The surface covered by the binder, a nanobody, was a patch of largely nonpolar strands bordered by loops and a polar stretch of helix. It belonged to a MoaD/ThiS family protein from a Verrucomicrobiae bacterium. Every structure and binding outcome described here was computed, and none came from measurement.

Target sequence: MPQVTFSYTGQLANAAGTPEETLDLAEGALLRAALDDLASRYDGRWREMIFDDGGNVRSTVLIVLDGEQATGDKNAISLDGVRTVMLMTPIAGG

Starting nanobody sequence: QVQLQESGGGLVQAGGSLRLSCAASGSSSIPEYMGWYRQAPGKQREFVAISVRGLLLYAGSVKGRFTISRDNAKNTVYLQMNSLEPEDTAVYYCNVFVDGDDYWGQGTQVTVSA

The predicted pose of the binder on its target:
């Protein structure tokens, strides 16, 4: 059973109430599906930090897969073979 | 209280280099991340580079030209900017996360002339 550890940085960790957590994901799961699942578990602040008003992953969200920065279409990122995901989304300044 | 001291900005011709520095004081903790954002006139603030948990991340537009580094003994982050282009003209803001909060510098102007 594939397990993927999600690590949260900065204010995202505060919104989750934890610096990290482990999900059991189906083989071939997409990052987007995992983010949707996580968003269903947290209050609106976590969701607002990750998704824009249109339901897309914000362009400011930084994604690191097993220590390597992911690029490209965030809806197409596969977690197959991935053990860790670090998420970072800077808080918009005042 | 955490304070950020930014330096290193200025005017440079295209193809030139600048090095930005940002020193964080007022905390004995090592920041979780230190990095740089920038804002050009009429645009939103955008990510440039960040050092987080030993990783170095870059915006695609600066990768290969900019190098971020940090000196944890001084709680200081540096941005070496090479091969500067007029599109790099912006106010550059230091960002530091320490003691449970984000802190932002006052900003330093970088102007790249053709």
């Amino acid at each position: 059973m594939p397990q993927v550890t999600f690590s949260y940085t900065g204010q995202l960790a505060n919104a989750a109430g934890t610096p990290e957590e482990t999900l059991d994901l189906a083989e071939g799961a997409l990052l987007r599906a995992a983010l949707d699942d996580l968003a269903s578990r947290y209050d609106g602040r976590w969701r607002e930090m990750i998704f824009d008003d249109g339901g897309n992953v914000r362009s400011t969200v930084l994604i690191v897969l097993d220590g390597e920065q992911a690029t490209g279409d965030k809806n197409a990122i596969s977690l197959d073979g991935v053990r860790t995901v670090m998420l970072m989304t800077p808080i918009a300044g005042g | 209280q955490v304070q950020l001291q930014e330096s290193g900005g200025g005017l440079v011709q295209a193809g030139g280099s600048l090095r930005l520095s940002c020193a964080a004081s007022g905390s004995s903790s090592i920041p979780e991340y230190m990095g740089w954002y920038r804002q050009a006139p009429g645009k939103q603030r955008e990510f440039v580079a960040i050092s987080v948990r030993g990783l170095l991340l870059y915006a695609g537009s600066v990768k290969g030209r900019f190098t971020i580094s940090r000196d944890n003994a001084k709680n200081t982050v540096y941005l070496q900017m090479n091969s500067l282009e007029p599109e790099d003209t912006a106010v550059y803001y230091c960002n530091v996360f320490v003691d449970g909060d984000d802190y932002w510098g006052q900003g330093t102007q970088v102007t790249v002339s053709a």

Residues were numbered sequentially along each chain, without an antibody numbering scheme. At the outset, the binder's CDR2 lay across target Leu62, Val64, Met86 and Met88 and reached Ser7 and Tyr8. CDR1 met target Thr9, Gly10 and Met88, CDR3 met Gly10 and Gln11, and the framework touched Leu62 and Pro90. Each variant was made from the best design so far, called the baseline, and compared with it.

The first variant combined p.Glu32Asn in CDR1 with p.Ile50Trp in CDR2, and the prediction was much weaker binding. Binder Glu32 had rested on target Thr9 and hydrogen-bonded to the Gly10 backbone, while Ile50 lay against target Met88. No reliable complex emerged. A shorter side chain at 32 or crowding by tryptophan could each have been responsible.

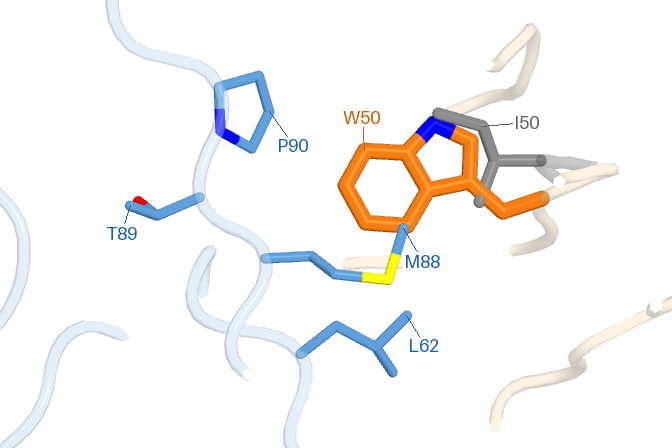
The p.Ile50Trp site near target Leu62, Met88 and Pro90, with the old side chain gray, the new one orange and target residues blue. Only one of the repeated predictions is pictured each time, with dashes for its possible hydrogen bonds; the description keeps to bonds found in a majority of the models.

The variant with p.Ile50Thr and p.Gly100Ala was predicted to engage the target more strongly than the baseline did. Threonine, branched like isoleucine but smaller, kept the contact with target Met88, and binder Tyr33 gained one with target Pro90. In CDR3, Ala100 gave up glycine's backbone hydrogen bond to target Gln11 and only grazed Gln11 and Asn14. Neither substitution could be credited alone, and both were carried forward.

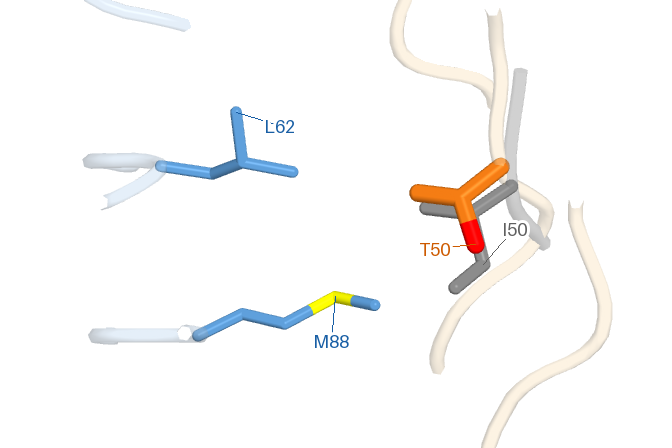
The p.Ile50Thr site beside target Leu62 and Met88.

For the binder carrying p.Leu57Ile in CDR2 and p.Asp99Gly in CDR3, modelled association was strongly disfavored. Ile57 retained target Val64 and Gln69 but lost Leu62, and Gly99 brushed target Gly10, where aspartate had made no lasting contact. Despite some new contacts, binder Glu32 lost its bond to target Gly10, Tyr33 left Pro90 and Thr50 left Met88. These scattered changes suggested a shift of the whole interface, and the baseline stood.

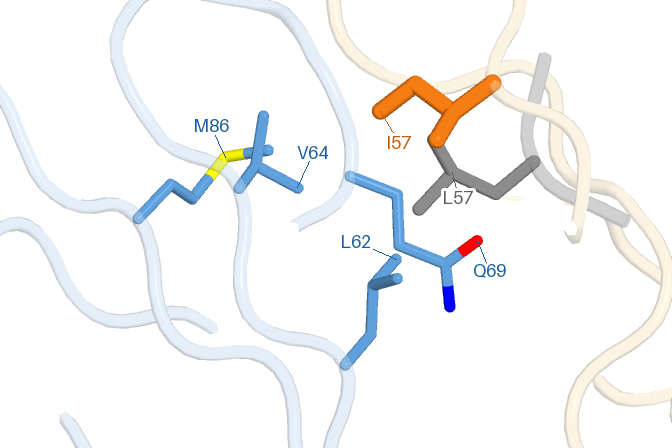
The p.Leu57Ile site among target Leu62, Val64, Gln69 and Met86.

The binder with p.Tyr33Ile in CDR1 and p.Arg53His in CDR2 underperformed the baseline in the prediction. The tyrosine ring had spanned target Thr9, Gly10, Met88 and Pro90, whereas isoleucine reached only Thr9 and Met88. Arginine had hydrogen-bonded to target Ser7 and the Tyr8 backbone, but the shorter histidine merely skimmed Thr9. Lost reach at either site was a plausible cause, and the pair was dropped.

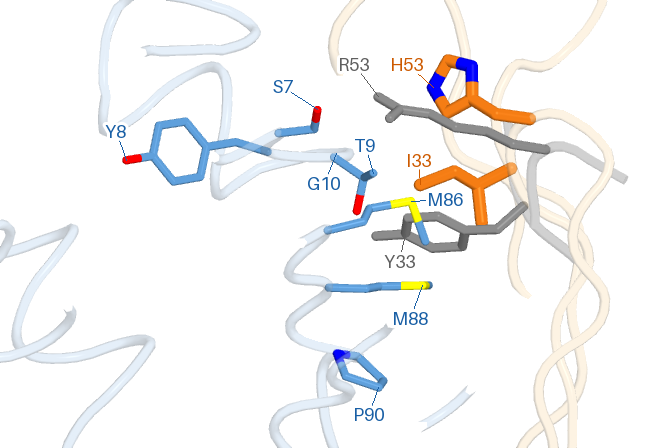
The p.Tyr33Ile and p.Arg53His sites with target Ser7 to Gly10, Met88 and Pro90.

Together, p.Glu32Gln, p.Leu57Phe, p.Asn95Lys and p.Asp102Glu greatly weakened predicted binding. The model could not place this variant with confidence. Binder Asn95 and Asp102, both in CDR3, had sat against target Pro90, and their replacements were longer. Phenylalanine added bulk where Leu57 met target Leu62 and Val64, and glutamine removed the charge at 32. The effects could not be separated.

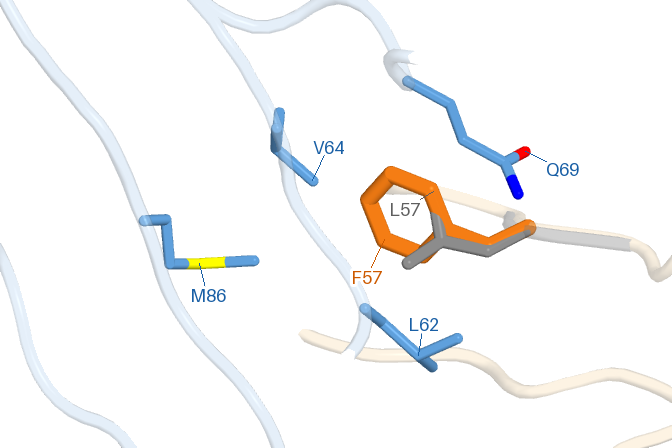
The p.Leu57Phe variant laid onto the earlier pose, near target Leu62, Val64 and Gln69.

A variant bearing p.Arg53Glu, p.Leu57Ser, p.Tyr58Phe and p.Asp101Asn was a far weaker predicted binder than the baseline. Glu53 lost the bonds to target Ser7 and Tyr8, as might be expected when a hydrogen-bond donor becomes an acceptor. The small, polar Ser57 kept only target Val64. Binder position 58 lost its backbone bond to target Gln69, and Asn101 no longer bonded to Gln11. A new salt bridge from binder Lys63 to target Glu68 evidently did not compensate.

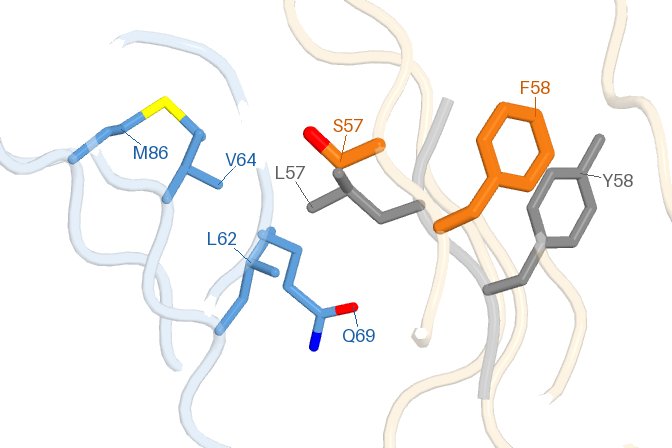
The p.Leu57Ser and p.Tyr58Phe sites near target Leu62, Val64 and Gln69.

With p.Arg53Tyr, p.Leu57Thr, p.Asn95Ser and p.Asp102Asn, the calculation indicated sharply reduced binding. No dependable pose was found, so the new contacts were unknown. The set removed the flexible cation beside target Ser7, put a hydroxyl near nonpolar Leu62 and Val64, and altered the CDR3 residues against Pro90. Any of these might have mattered, and none was retained.

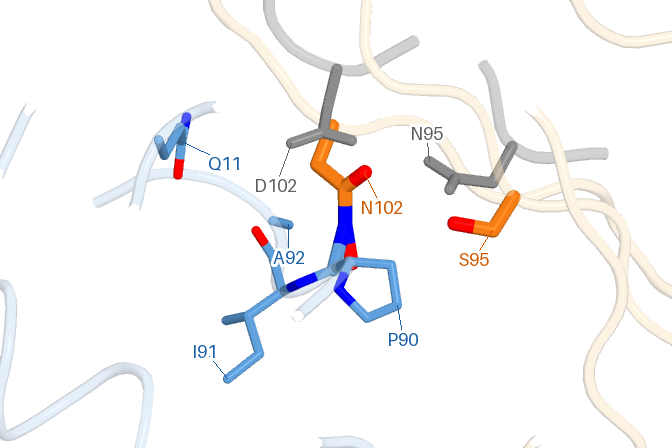
The p.Asp102Asn and p.Asn95Ser sites near target Gln11, Pro90, Ile91 and Ala92.

The variant with p.Ala59Asn in CDR2 and p.Ala100Asp in CDR3 was computed to engage the target more strongly than the baseline did. Binder position 59 made no lasting contact before or after. Asp100, however, restored the backbone bond to target Gln11 and added a hydrogen bond to Asn14. A carboxylate suits the amide side chain of that helical residue, although its contribution was not isolated. This variant became the baseline.

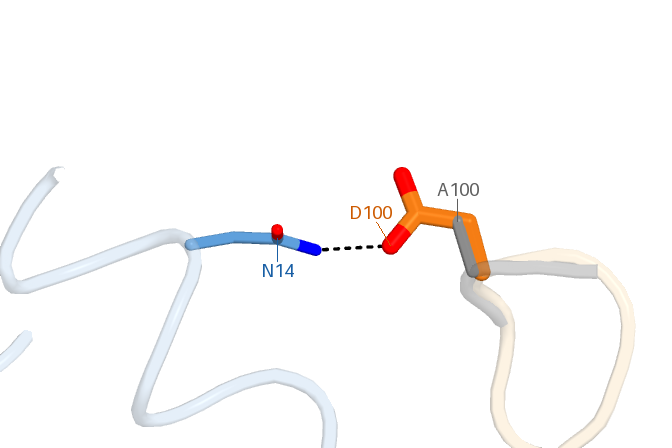
The p.Ala100Asp site beside target Asn14.

For the binder carrying p.Leu57Asn and p.Asp102Ser, predicted association was much less favorable, and the pair was discarded. In the baseline, binder Asp102 lay against target Pro90 and hydrogen-bonded to the Ile91 backbone. Serine might have been too short to do so, while Asn57 brought a polar amide to target Leu62 and Val64. Without a trustworthy pose, both explanations remained conjecture.

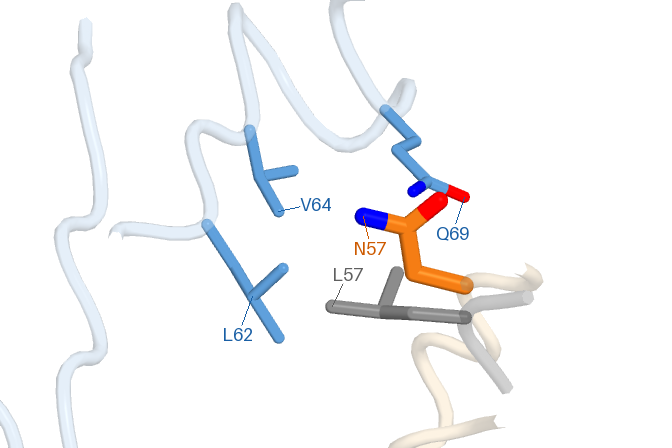
The p.Leu57Asn variant laid onto the earlier pose, near target Leu62, Val64 and Gln69.

The binder with p.Glu32Thr and p.Tyr58Asn fell far short of the baseline in predicted binding. Thr32 held neither target Thr9 nor the Gly10 backbone, whereas Asn58 kept its backbone bond to target Gln69. Binder Tyr33 also withdrew from target Gly10, Leu55 from Val64 and Leu57 from Gln69. The contacts pointed toward the loss of glutamate's reach, though removal of the ring at 58 could have contributed.

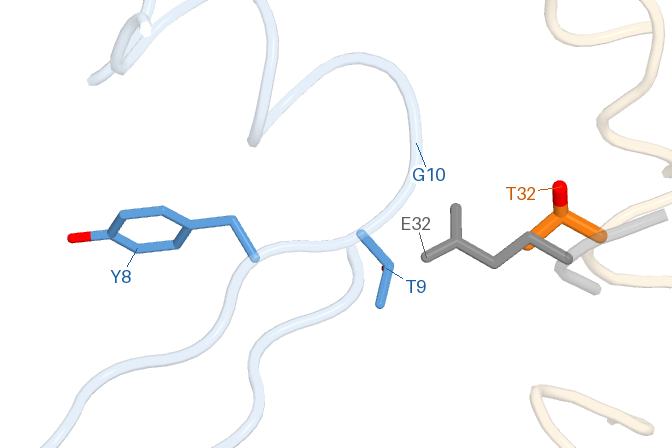
The p.Glu32Thr site beside target Tyr8, Thr9 and Gly10.

The combination of p.Glu32Pro, p.Arg53Ile, p.Phe97Met and p.Asp102Glu severely weakened modelled binding, and no credible arrangement of the complex was obtained. The proline and isoleucine side chains could not supply the hydrogen bonds that binder Glu32 and Arg53 had made to the target. Methionine replaced the CDR3 ring lying on target Gly10 and Gln11, and glutamate lengthened the acid beside Ile91. The baseline was kept.

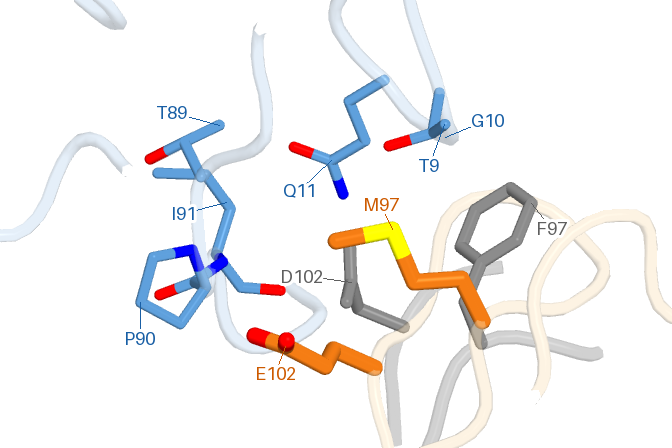
The p.Phe97Met and p.Asp102Glu sites with target Thr9 to Gln11 and Thr89 to Ile91.

A variant bearing p.Thr50Val and p.Phe97His was a much poorer predicted binder than the baseline. Val50 kept target Met88 and added Leu62, but the smaller, more polar His97 touched Gly10 without Gln11. Binder Tyr33 lost target Gly10, and Leu55 lost Val64. The added nonpolar contact was therefore not enough, and phenylalanine may have provided better cover for the start of the target helix.

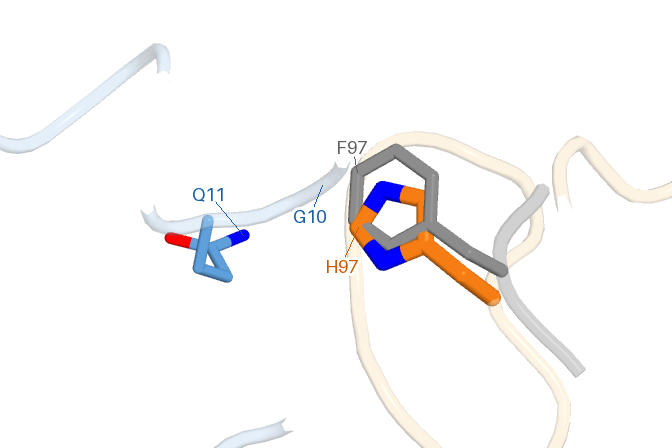
The p.Phe97His site beside target Gly10 and Gln11.

With p.Tyr33Ile, p.Arg53Met, p.Leu57Asn and p.Asp102Ile, the model forecast a large reduction in binding and gave no secure pose. Methionine offered much of arginine's length without its donors for target Ser7 and Tyr8, and Ile102 had no side-chain acceptor for the Ile91 backbone. The set also removed the ring at binder position 33 and made 57 polar, so no single cause could be assigned.

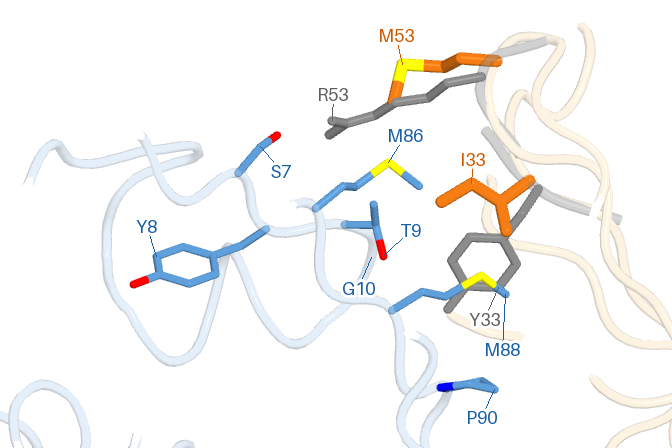
The p.Tyr33Ile and p.Arg53Met sites laid onto the earlier pose, with target Ser7 to Gly10, Met88 and Pro90.

The variant with p.Tyr33Ser, p.Arg53Ser, p.Asn95Leu and p.Asp101Phe was expected to engage the target far more weakly than the baseline did. Its placement was too uncertain to show contacts. The serines probably left space along target Ser7 to Gly10, while nonpolar groups replaced binder Asn95 beside target Pro90 and Asp101, the hydrogen-bond partner of Gln11. The set was not kept.

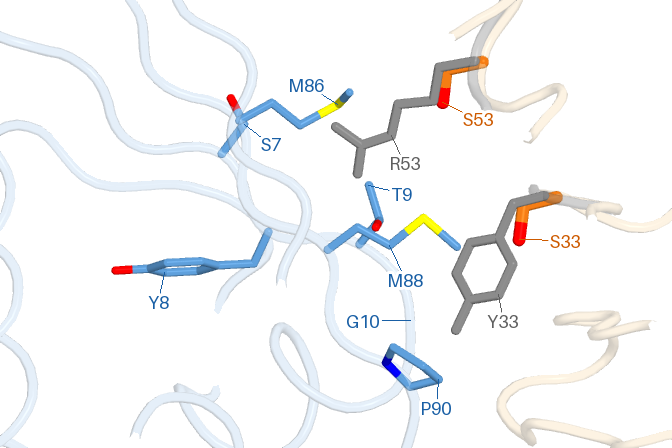
The p.Tyr33Ser and p.Arg53Ser sites with target Ser7 to Gly10, Met88 and Pro90.

For the binder carrying p.Ile30Ser, p.Arg53Lys, p.Leu57Ile and p.Asp99Gly, predicted association was favored over the baseline. Lysine, long and cationic like arginine, preserved the bonds to target Ser7 and Tyr8 and the contact with Thr9. Ile57 lay on target Val64 and Gly67, while binder positions 30, in CDR1, and 99 made no lasting contact. Binder Phe47 gained target Gln69 and Lys63 formed a salt bridge with Glu68, although Tyr33 lost Gly10, Leu55 lost Val64 and Tyr58 lost its bond to Gln69.

All four substitutions were carried forward. Notably, p.Leu57Ile and p.Asp99Gly had fared badly as a pair in an earlier baseline. Their effect apparently depended on the surrounding sequence, in a way the contacts did not explain.

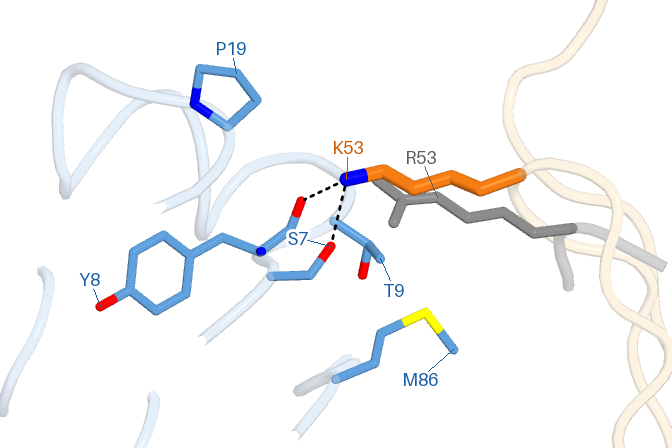
The p.Arg53Lys site with target Ser7, Tyr8, Thr9, Pro19 and Met86.

The binder with p.Tyr33Val and p.Leu55Ser underperformed the new baseline by a wide predicted margin. Val33 kept target Met88 but lost Thr9 and Pro90, and Ser55 in CDR2 gave up a marginal contact with Met86. Binder Phe97 gained target Thr9, Met88 and Pro90, perhaps filling vacated space, yet Glu32 lost its contacts and Lys53 its bond to target Ser7. The tyrosine ring may thus have helped to position its neighbors.

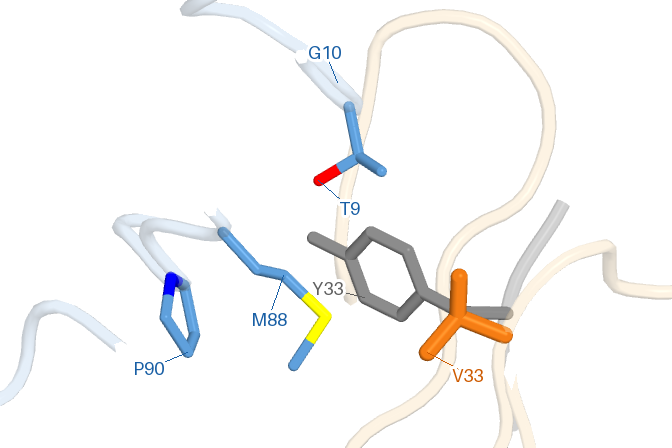
The p.Tyr33Val site among target Thr9, Gly10, Met88 and Pro90.

The CDR2 pair p.Leu56Ala and p.Ile57Asp markedly weakened predicted binding, leaving no well-defined complex. Binder Leu56 had made no lasting target contact, though it might have supported the loop. Asp57 would have brought a charge against target Val64 and close to the acidic Glu68, a plausible but unconfirmed penalty. The baseline remained unchanged.

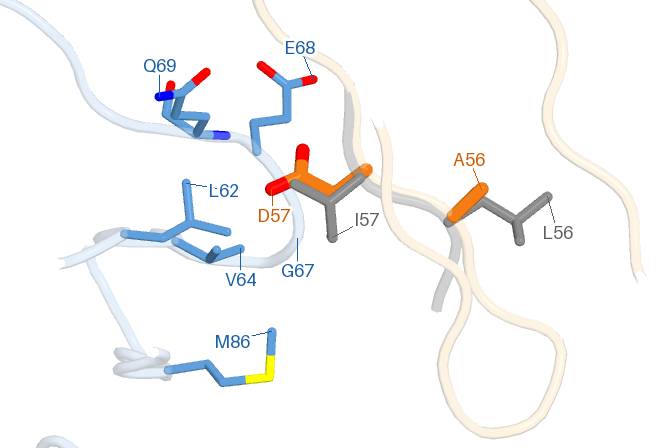
The p.Ile57Asp and p.Leu56Ala sites laid onto the earlier pose, near target Leu62, Val64, Gly67 and Glu68.

The best design overall carried p.Ile30Ser, p.Ile50Thr, p.Arg53Lys, p.Leu57Ile, p.Ala59Asn, p.Asp99Gly and p.Gly100Asp relative to the start. It was predicted to bind far better than the starting nanobody, with a confidently modelled interface.

Final sequence: QVQLQESGGGLVQAGGSLRLSCAASGSSSSPEYMGWYRQAPGKQREFVATSVKGLLIYNGSVKGRFTISRDNAKNTVYLQMNSLEPEDTAVYYCNVFVGDDDYWGQGTQVTVSA

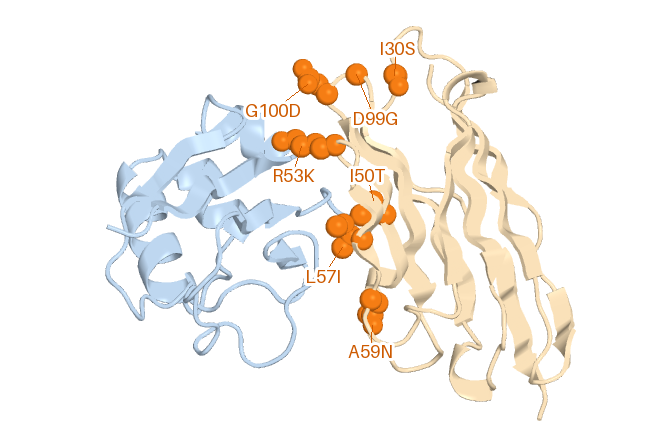
The whole final complex, with the target pale blue, the binder pale orange and side chains that differ from the start as orange spheres.

Along target Ser7 to Gly10, the predictions favored a long cationic donor at binder position 53, glutamate at 32 and tyrosine at 33, whose ring also reached Met88 and Pro90. Over the target's nonpolar strands, they favored modest side chains: threonine at binder 50 against Met88, valine at 52 against Met86, and leucine or isoleucine at 57 against Val64. At the target helix, they favored binder Phe97 and Asp100, although the latter's bond to Asn14 did not persist in the final model. Around target Pro90 and Ile91, the preferred designs kept binder Asn95 and Asp102, alongside framework Tyr37 and Trp104. Framework Phe47 and Lys63 completed the interface at target Leu62, Gln69 and Glu68.

The predictions disfavored variants with a smaller residue at binder position 33, no positive charge at 53, a polar or aromatic residue at 57, or any tested replacement of Glu32, Asn95, Phe97, Asp101 or Asp102. Because substitutions always came in groups, these preferences remained inferences about individual positions. Taken together, they favored a binder that covered the nonpolar strands without crowding them and reached the surrounding backbone with well-placed polar side chains.